The surface this nanobody covered was a mostly helical patch on a SocA family protein from Negativicutes, where exposed hydrophobic side chains lay among charged and polar ones. All structures and binding outcomes described here were computed, not measured.

Target sequence: MKARDVALFFLLKDTDNTVFTQNLVNKNDRTFYDGNARLNKFLHLAQNIYLAKYGELLYDDDLLAYDNGGVVQEVQKGYGFLLHNKQKLSSSICITEQAKSFLNVFYDVFKNASLDELIQLSHEDESWVDKHKYGTDLKLIKMDTAKYAEQYKKQYSDILQVMDGLGA

Starting nanobody (VHH): QVQLVESGGGLVQAGGSLRLSCAASGFTFRDYSFGWYRQAPGKQRELVAAILWVGIGAYADFVEGRFTISRGNAKNTVYLQMNSLSVEDTAVYYCATKDRNPYSPGQDYWGQGTQVTVSS

Co-folded model of the target and the binder:
């Protein structure tokens, strides 16, 4: 699947535009839209937790090691366009039924998260820790997420248990 | 070892409020996620709310904004603030966590439960 389609799925779940906004924030000497950061942290964590649950990647796009966690470049650069056109683009979304079920419960868990909490989770990802150096966002450093599948099964076991309890 | 002790249950009239507490000991509290579960007579135990180690709270759909889970890391305590209670909320409420030590078996730990009874 494409990360763009996963991003659109999340944006469409946010029917009243309260989770993914265009409010400006500053974190780690970066100024950015709060909703853009949230959406990219959702993509980062959804990829890792999906890999932990199913042993396969949710999407084939690269995660880049930014100062504030993993970023999918196409989604980060295209945030305003995707946000404002999400309804128009909804018919183009290609997501499996297994992924839809996962993403619905994932959204319900993480929609209430603060940006600081999402950044903390992203910084605990060893695939980010191994690649990241502060001040190097422009170097577009790729994370090797697939390598950490077995570690993620242990690391996210609590989150997977919560998601199972909510999906019943 | 790991201990979870619930308190704050009791009898309350419909529309009322209760605050449940779960005092935790025997581990590094801030590294753990916690869940509040409930079981009514003749029903299966169900997740009410969970709070992750980073502080993210998640809620079952039936909560509908009435409950708030929180954690006080300085007091090693998890809280469930329950507002707008109805008779359907009558149950024994349990606090639970899972052992995250990579060198030991992952075991579920449960408190003894605290009774919540909502009268009409």
């Amino acid at each position: 699947m494409k990360a763009r389609d996963v991003a659109l799925f999340f944006l469409l779940k946010d029917t009243d535009n309260t989770v993914f906004t265009q409010n400006l924030v500053n974190k780690n000497d970066r100024t950015f839209y709060d909703g853009n950061a949230r959406l990219n942290k959702f993509l980062h964590l959804a990829q890792n937790i999906y890999l932990a649950k199913y042993g396969e990647l949710l999407y084939d796009d690269d995660l880049l090691a930014y100062d504030n966690g993993g970023v999918v470049q196409e989604v980060q650069k295209g945030y305003g366009f995707l946000l404002h056109n999400k309804q128009k683009l909804s018919s183009s979304i290609c997501i499996t039924e297994q992924a839809k079920s996962f993403l619905n419960v994932f959204y319900d868990v993480f929609k209430n998260a603060s940006l600081d909490e999402l950044i903390q989770l992203s910084h605990e990802d060893e695939s980010w820790v191994d690649k990241h150096k502060y001040g190097t966002d422009l170097k577009l450093i790729k994370m090797d997420t697939a390598k950490y599948a077995e570690q993620y099964k242990k690391q996210y076991s609590d989150i997977l248990q919560v998601m199972d309890g909510l999906g019943a | 070892q790991v201990q979870l002790v619930e308190s704050g249950g009791g009898l309350v009239q419909a529309g009322g409020s209760l605050r449940l507490s779960c005092a935790a000991s025997g581990f590094t509290f801030r590294d753990y996620s916690f869940g509040w579960y409930r079981q009514a007579p003749g029903k299966q135990r169900e997740l009410v709310a969970a709070i992750l180690w980073v502080g993210i709270g998640a809620y079952a759909d039936f909560v509908e904004g009435r409950f708030t889970i929180s954690r006080g890391n300085a007091k090693n305590t998890v809280y469930l603030q329950m507002n707008s209670l109805s008779v359907e909320d009558t149950a024994v409420y349990y606090c639970a966590t899972k052992d995250r030590n990579p060198y030991s078996p992952g075991q579920d730990y449960w408190g003894q439960g605290t009774q919540v009874t909502v009268s009409s």

Numbering runs sequentially along each chain, with no antibody scheme. In the starting model, the binder's CDR2 lay across target V109, F110, L121, I159 and V162, while binder S33 and R100 met target D158. Each mutant was built on the best design so far, called the parent, and compared with it.

The first mutant was A50V, at a CDR2 alanine that rested against target V162. Computed binding went down sharply. The valine still touched V162, but contacts shifted elsewhere, with binder R100 trading its salt bridge to target D158 for one to E124. There was probably too little room for a branched side chain, so the binder had to sit differently.

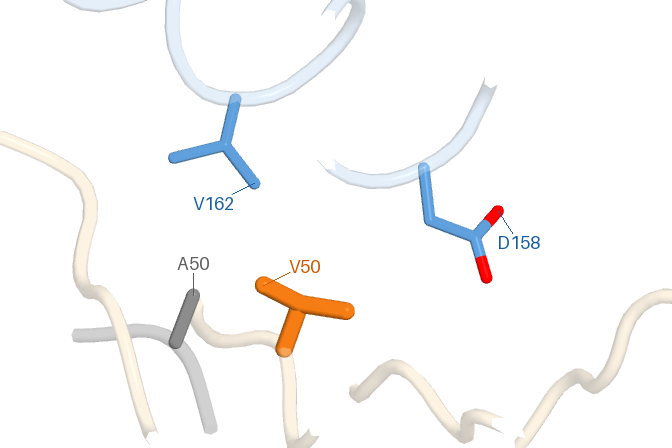
A50V beside target D158 and V162, with the old side chain gray, the new one orange and target residues blue. These views use one predicted model apiece and draw its polar contacts as dashes; some don't hold up in repeat predictions, and the text doesn't count them.

V54Q replaced a CDR2 valine that lay against target Q120 and L121. The calculation strongly disfavored it. Glutamine kept only the L121 contact, and neighboring binder W53 lost both its packing on L121 and its hydrogen bond to target E124. A longer, polar side chain apparently unsettled this part of the loop.

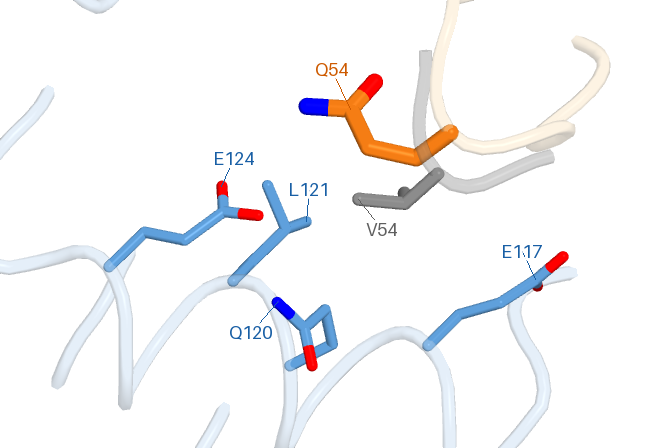
V54Q with target E117, Q120, L121 and E124.

In CDR3, K98N+R100Y changed a lysine that grazed target S157, D158 and Q161, along with the arginine paired with D158. The combination was predicted to be deleterious. Tyrosine packed against S157 and D158 without replacing the salt bridge, and asparagine made only faint contact. Removing two positive charges near an aspartate may have been the cost, though neither mutation was tested alone.

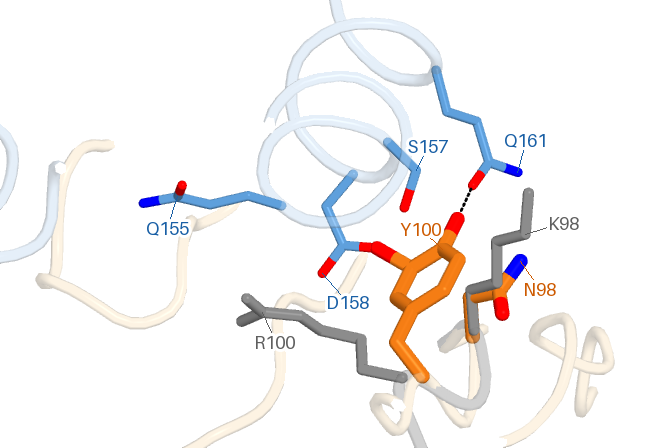
K98N+R100Y with target Q155, S157, D158 and Q161.

S33R+Y59W altered the CDR1 serine that hydrogen bonded to target D158 and a CDR2 tyrosine that just brushed target L166. Computed binding fell steeply, and the binder could no longer be placed reliably. Arginine might seem a natural partner for aspartate, but it may not have fitted a space occupied by serine. The tryptophan could equally have been responsible.

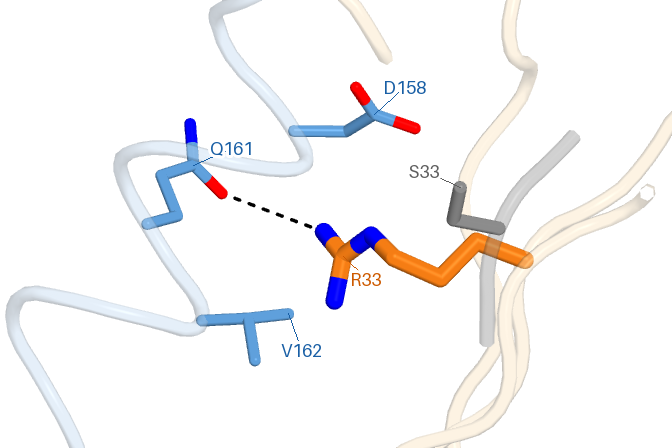
S33R with target D158, Q161 and V162.

Y59R changed that same tyrosine on its own, again starting from its slight contact with target L166. It was predicted to be strongly deleterious, and no dependable complex emerged. So faint a contact did not explain the result. The ring may instead have supported the nanobody's own structure around CDR2.

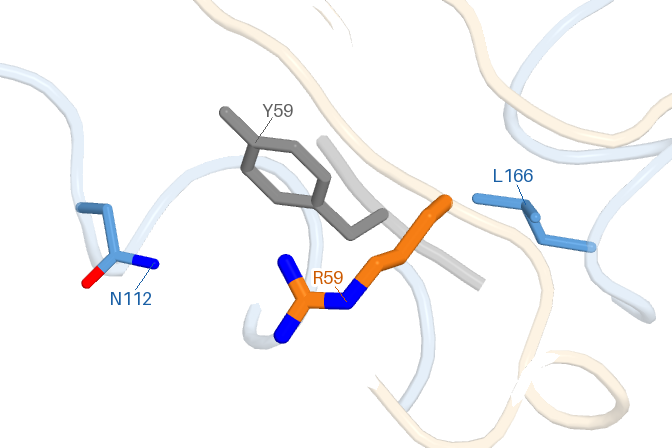
Y59R with target N112 and L166.

V54D returned to the valine against target Q120 and L121, this time with an acid. Computed binding dropped far below the parent's, leaving the binding mode uncertain. Aspartate would have faced a leucine, with target E117 and E124 nearby to repel it. Together with V54Q, this suggested that the position needed a nonpolar side chain.

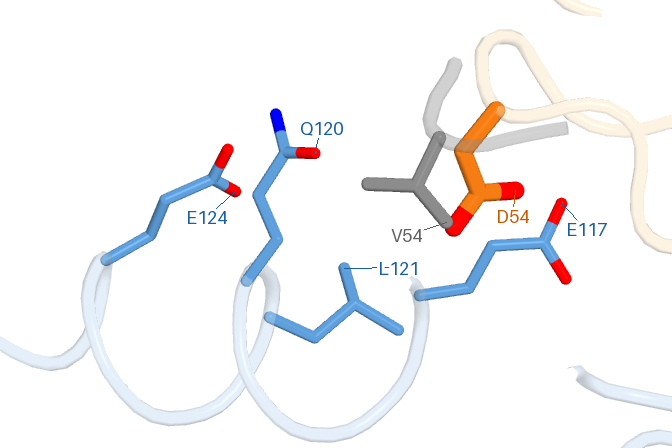
V54D with target E117, Q120, L121 and E124.

A58V enlarged a CDR2 alanine that sat on target V109. The mutant was disfavored, even though valine reached both V109 and target V162, and binder D61 was no longer close to the like charge of target D108. Those contacts did not account for the loss. One possibility was that the extra bulk strained an already close fit.

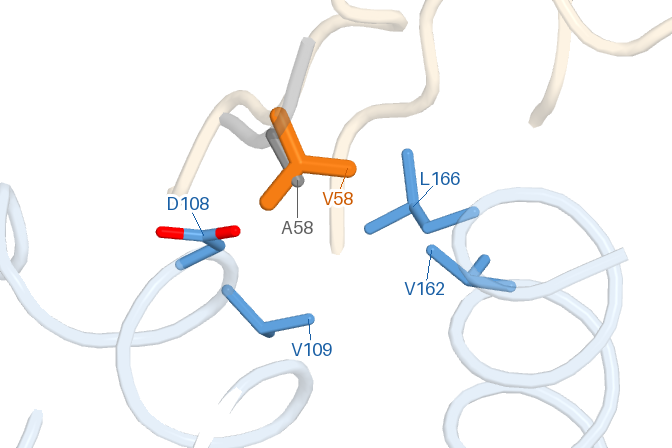
A58V with target D108, V109, V162 and L166.

P102S replaced a CDR3 proline that only skimmed target K154. Computed binding went up, and this mutant became the parent. The backbone of S102 hydrogen bonded to target S157, and binder K98 settled against target D158, although the R100 salt bridge to D158 and the W53 hydrogen bond to target E124 were lost. Proline restricts the backbone and lacks an amide hydrogen, so removing it plausibly let the loop fit the helix better.

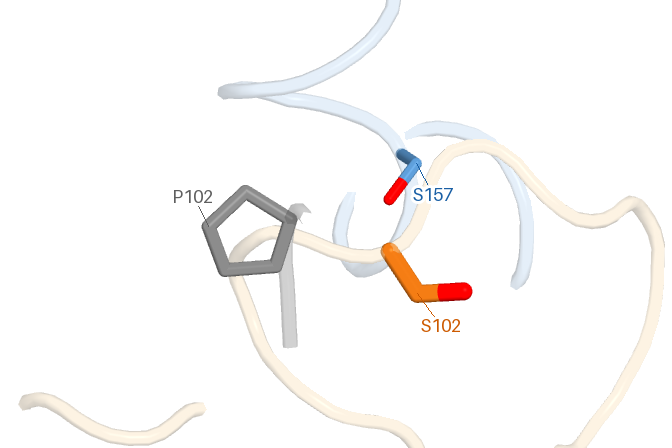
P102S near target S157, with the old binder superimposed on the new pose.

G106N added a side chain to a CDR3 glycine whose backbone hydrogen bonded to target Q161. This was predicted to be deleterious. Asparagine found no lasting contact, while binder S102 lost its bond to target S157 and K98 its packing on target D158. Glycine probably allowed a loop shape that the larger residue could not maintain.

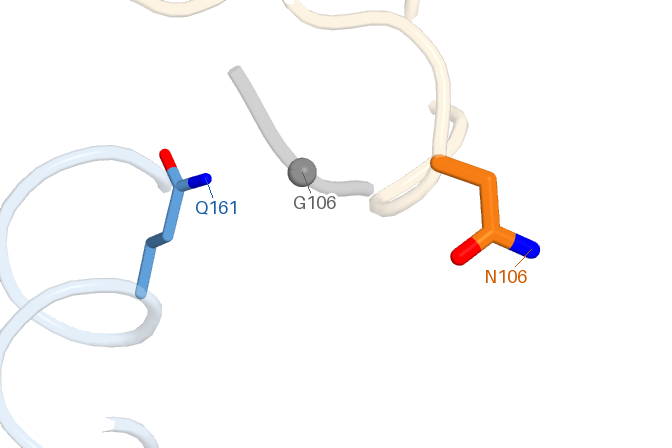
G106N with target Q161.

A58M+K98N changed the alanine on target V109 and the lysine that now lay against target S157 and D158. The calculation heavily disfavored the pair and gave no trustworthy docking arrangement. Crowding at position 58 would agree with A58V, but K98N had also appeared in a disfavored mutant, so the blame could not be assigned.

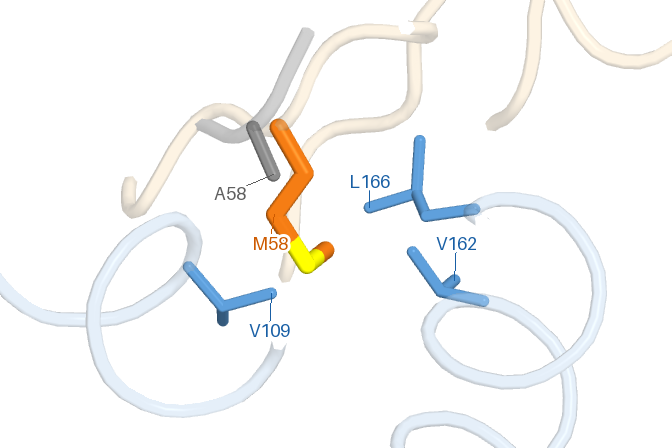
A58M with target V109, V162 and L166.

L52S+W53K replaced two CDR2 neighbors, a leucine touching target D158 and I159 and a tryptophan spread over target Q120, L121 and E124. Computed binding went down by a wide margin, and the model did not settle on a clear orientation. Stripping so much nonpolar surface from the middle of the interface likely outweighed any attraction between lysine and E124.

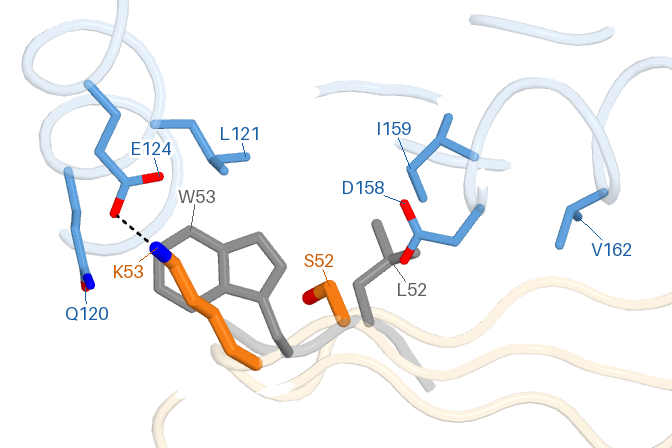
L52S+W53K with target Q120, L121, E124, D158, I159 and V162.

Y103R+Q107P involved a CDR3 tyrosine that leaned on target K154 and a glutamine in marginal contact with target Q161. The pair was predicted to be neutral, so the parent was kept. Arginine retained the K154 contact and formed a salt bridge with target E150, while proline packed against Q161. Exposed salt bridges often gain little over contact with water, though the two mutations might also have offset each other.

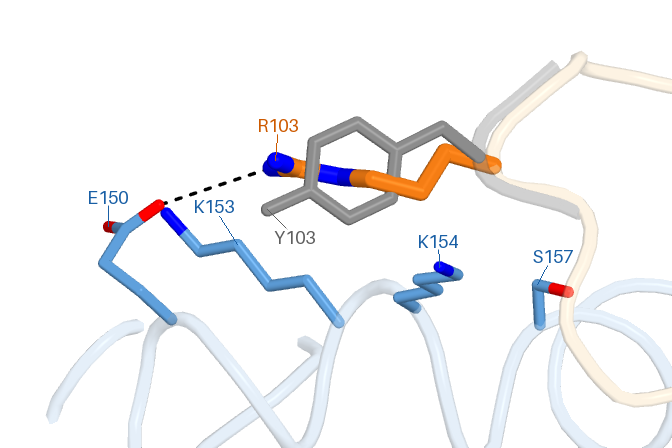
Y103R with target E150, K153, K154 and S157.

W53Y put a different aromatic ring where tryptophan had covered target Q120, L121 and E124. The calculation favored it, and it was carried forward. Tyrosine still packed against L121 and E124 and added a hydrogen bond to E124, so it seemed to suit this boundary between nonpolar and acidic surface. CDR3 contacts also rearranged, including a new hydrogen bond from binder N101 to target K154, and may have contributed.

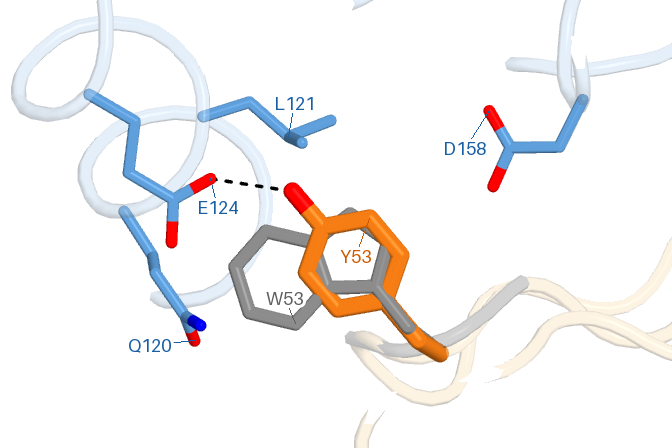
W53Y with target Q120, L121, E124 and D158.

S33T+Y103L changed the serine bonded to target D158 and the tyrosine against target K154. It was predicted to be beneficial, and both mutations joined the parent. Threonine preserved the hydrogen bond and packing at D158, while leucine touched target K153 as well as K154. Lysines have long hydrocarbon stems that can suit a leucine, but threonine's added methyl group could also have helped.

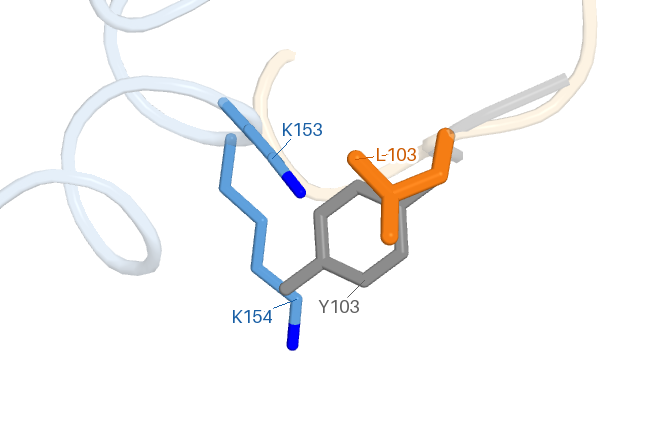
Y103L with target K153 and K154.

Y53K+P105E replaced the tyrosine engaging target L121 and E124, plus a CDR3 proline that scarcely reached target Q161. Computed binding went down. Lysine made a salt bridge with E124 but gave up the packing on L121, and glutamate remained as peripheral as the proline had been. The charge pair was probably a poor substitute for the ring, although losing the proline may have mattered too.

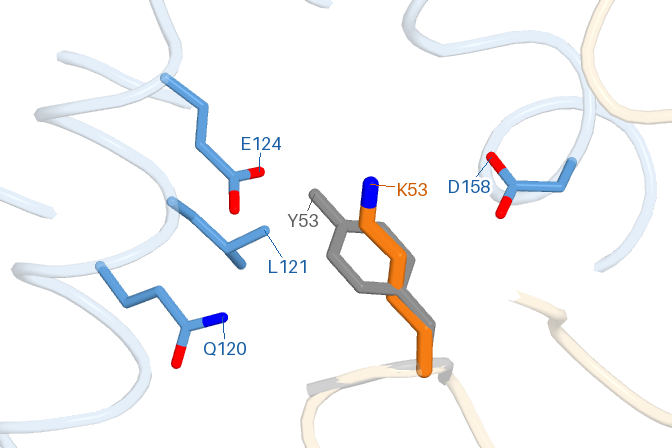
Y53K with target Q120, L121, E124 and D158.

R100N+S102N changed two CDR3 residues whose backbones hydrogen bonded to target S157. Computed binding stayed about level, and the parent was retained. N100 packed against S157 and D158 and hydrogen bonded to target Q155 and D158, whereas N102 kept only a glancing contact with S157. Gains at one position may have balanced losses at the other.

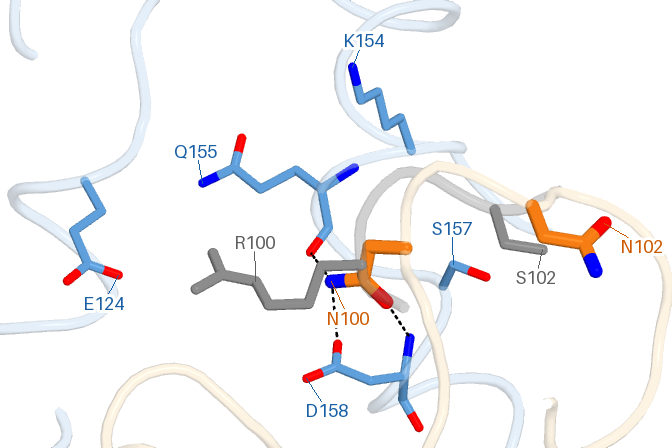
R100N+S102N with target E124, K154, Q155, S157 and D158.

Y53W+L103Y restored two starting residues, replacing the tyrosine at target L121 and E124 and the leucine at target K153 and K154. The reversion was disfavored by the calculation. Tryptophan regained target Q120 but made no hydrogen bond to E124, Y103 touched only K154, and binder G106 lost its bond to target Q161. This supported the value of Y53 and L103 together, without separating their effects.

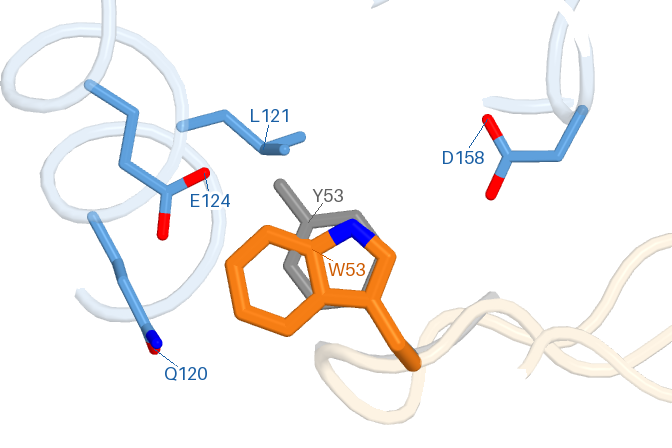
Y53W with target Q120, L121, E124 and D158.

The best design overall was therefore S33T+W53Y+P102S+Y103L. Its computed binding was far above that of the starting nanobody, and its interface was modelled with confidence.

Final sequence: QVQLVESGGGLVQAGGSLRLSCAASGFTFRDYTFGWYRQAPGKQRELVAAILYVGIGAYADFVEGRFTISRGNAKNTVYLQMNSLSVEDTAVYYCATKDRNSLSPGQDYWGQGTQVTVSS

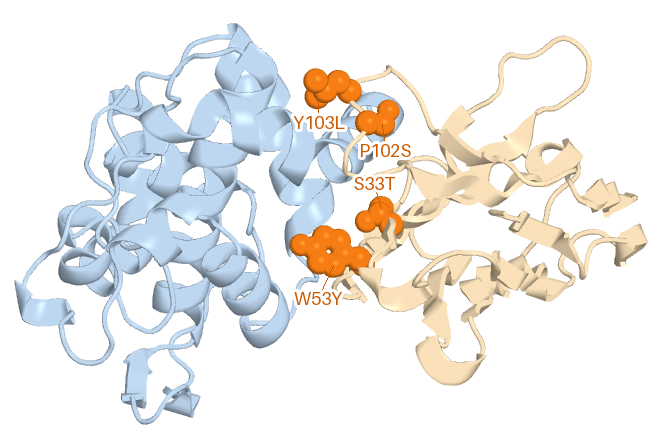
The whole final complex, with the target pale blue, the binder pale orange and side chains that differ from the start as orange spheres.

For this target, the predictions favored a close-fitting nonpolar core. Framework L47 covered target V162, G165 and L166, while binder L52 and I56 met target F110 and its neighbors. Alanine was preferred at binder positions 50 and 58, against target V162 and V109, and valine at 54, against target L121. Position 53 did best with tyrosine, whose ring could lie on L121 while it hydrogen bonded to target E124.

Around that core, the favored designs had a small hydroxyl residue at binder 33 for target D158, and a CDR3 that offered backbone hydrogen bonds to target S157 and Q161. Serine was preferred over proline at 102 and glycine over asparagine at 106, with leucine at 103 lying along target K153 and K154. The predictions argued against added bulk at 50 or 58, polar residues at 54, and replacing Y59 despite its faint contact. They also gave no reason to trade nonpolar packing for a salt bridge, since neither mutant that formed one through a new side chain raised computed binding.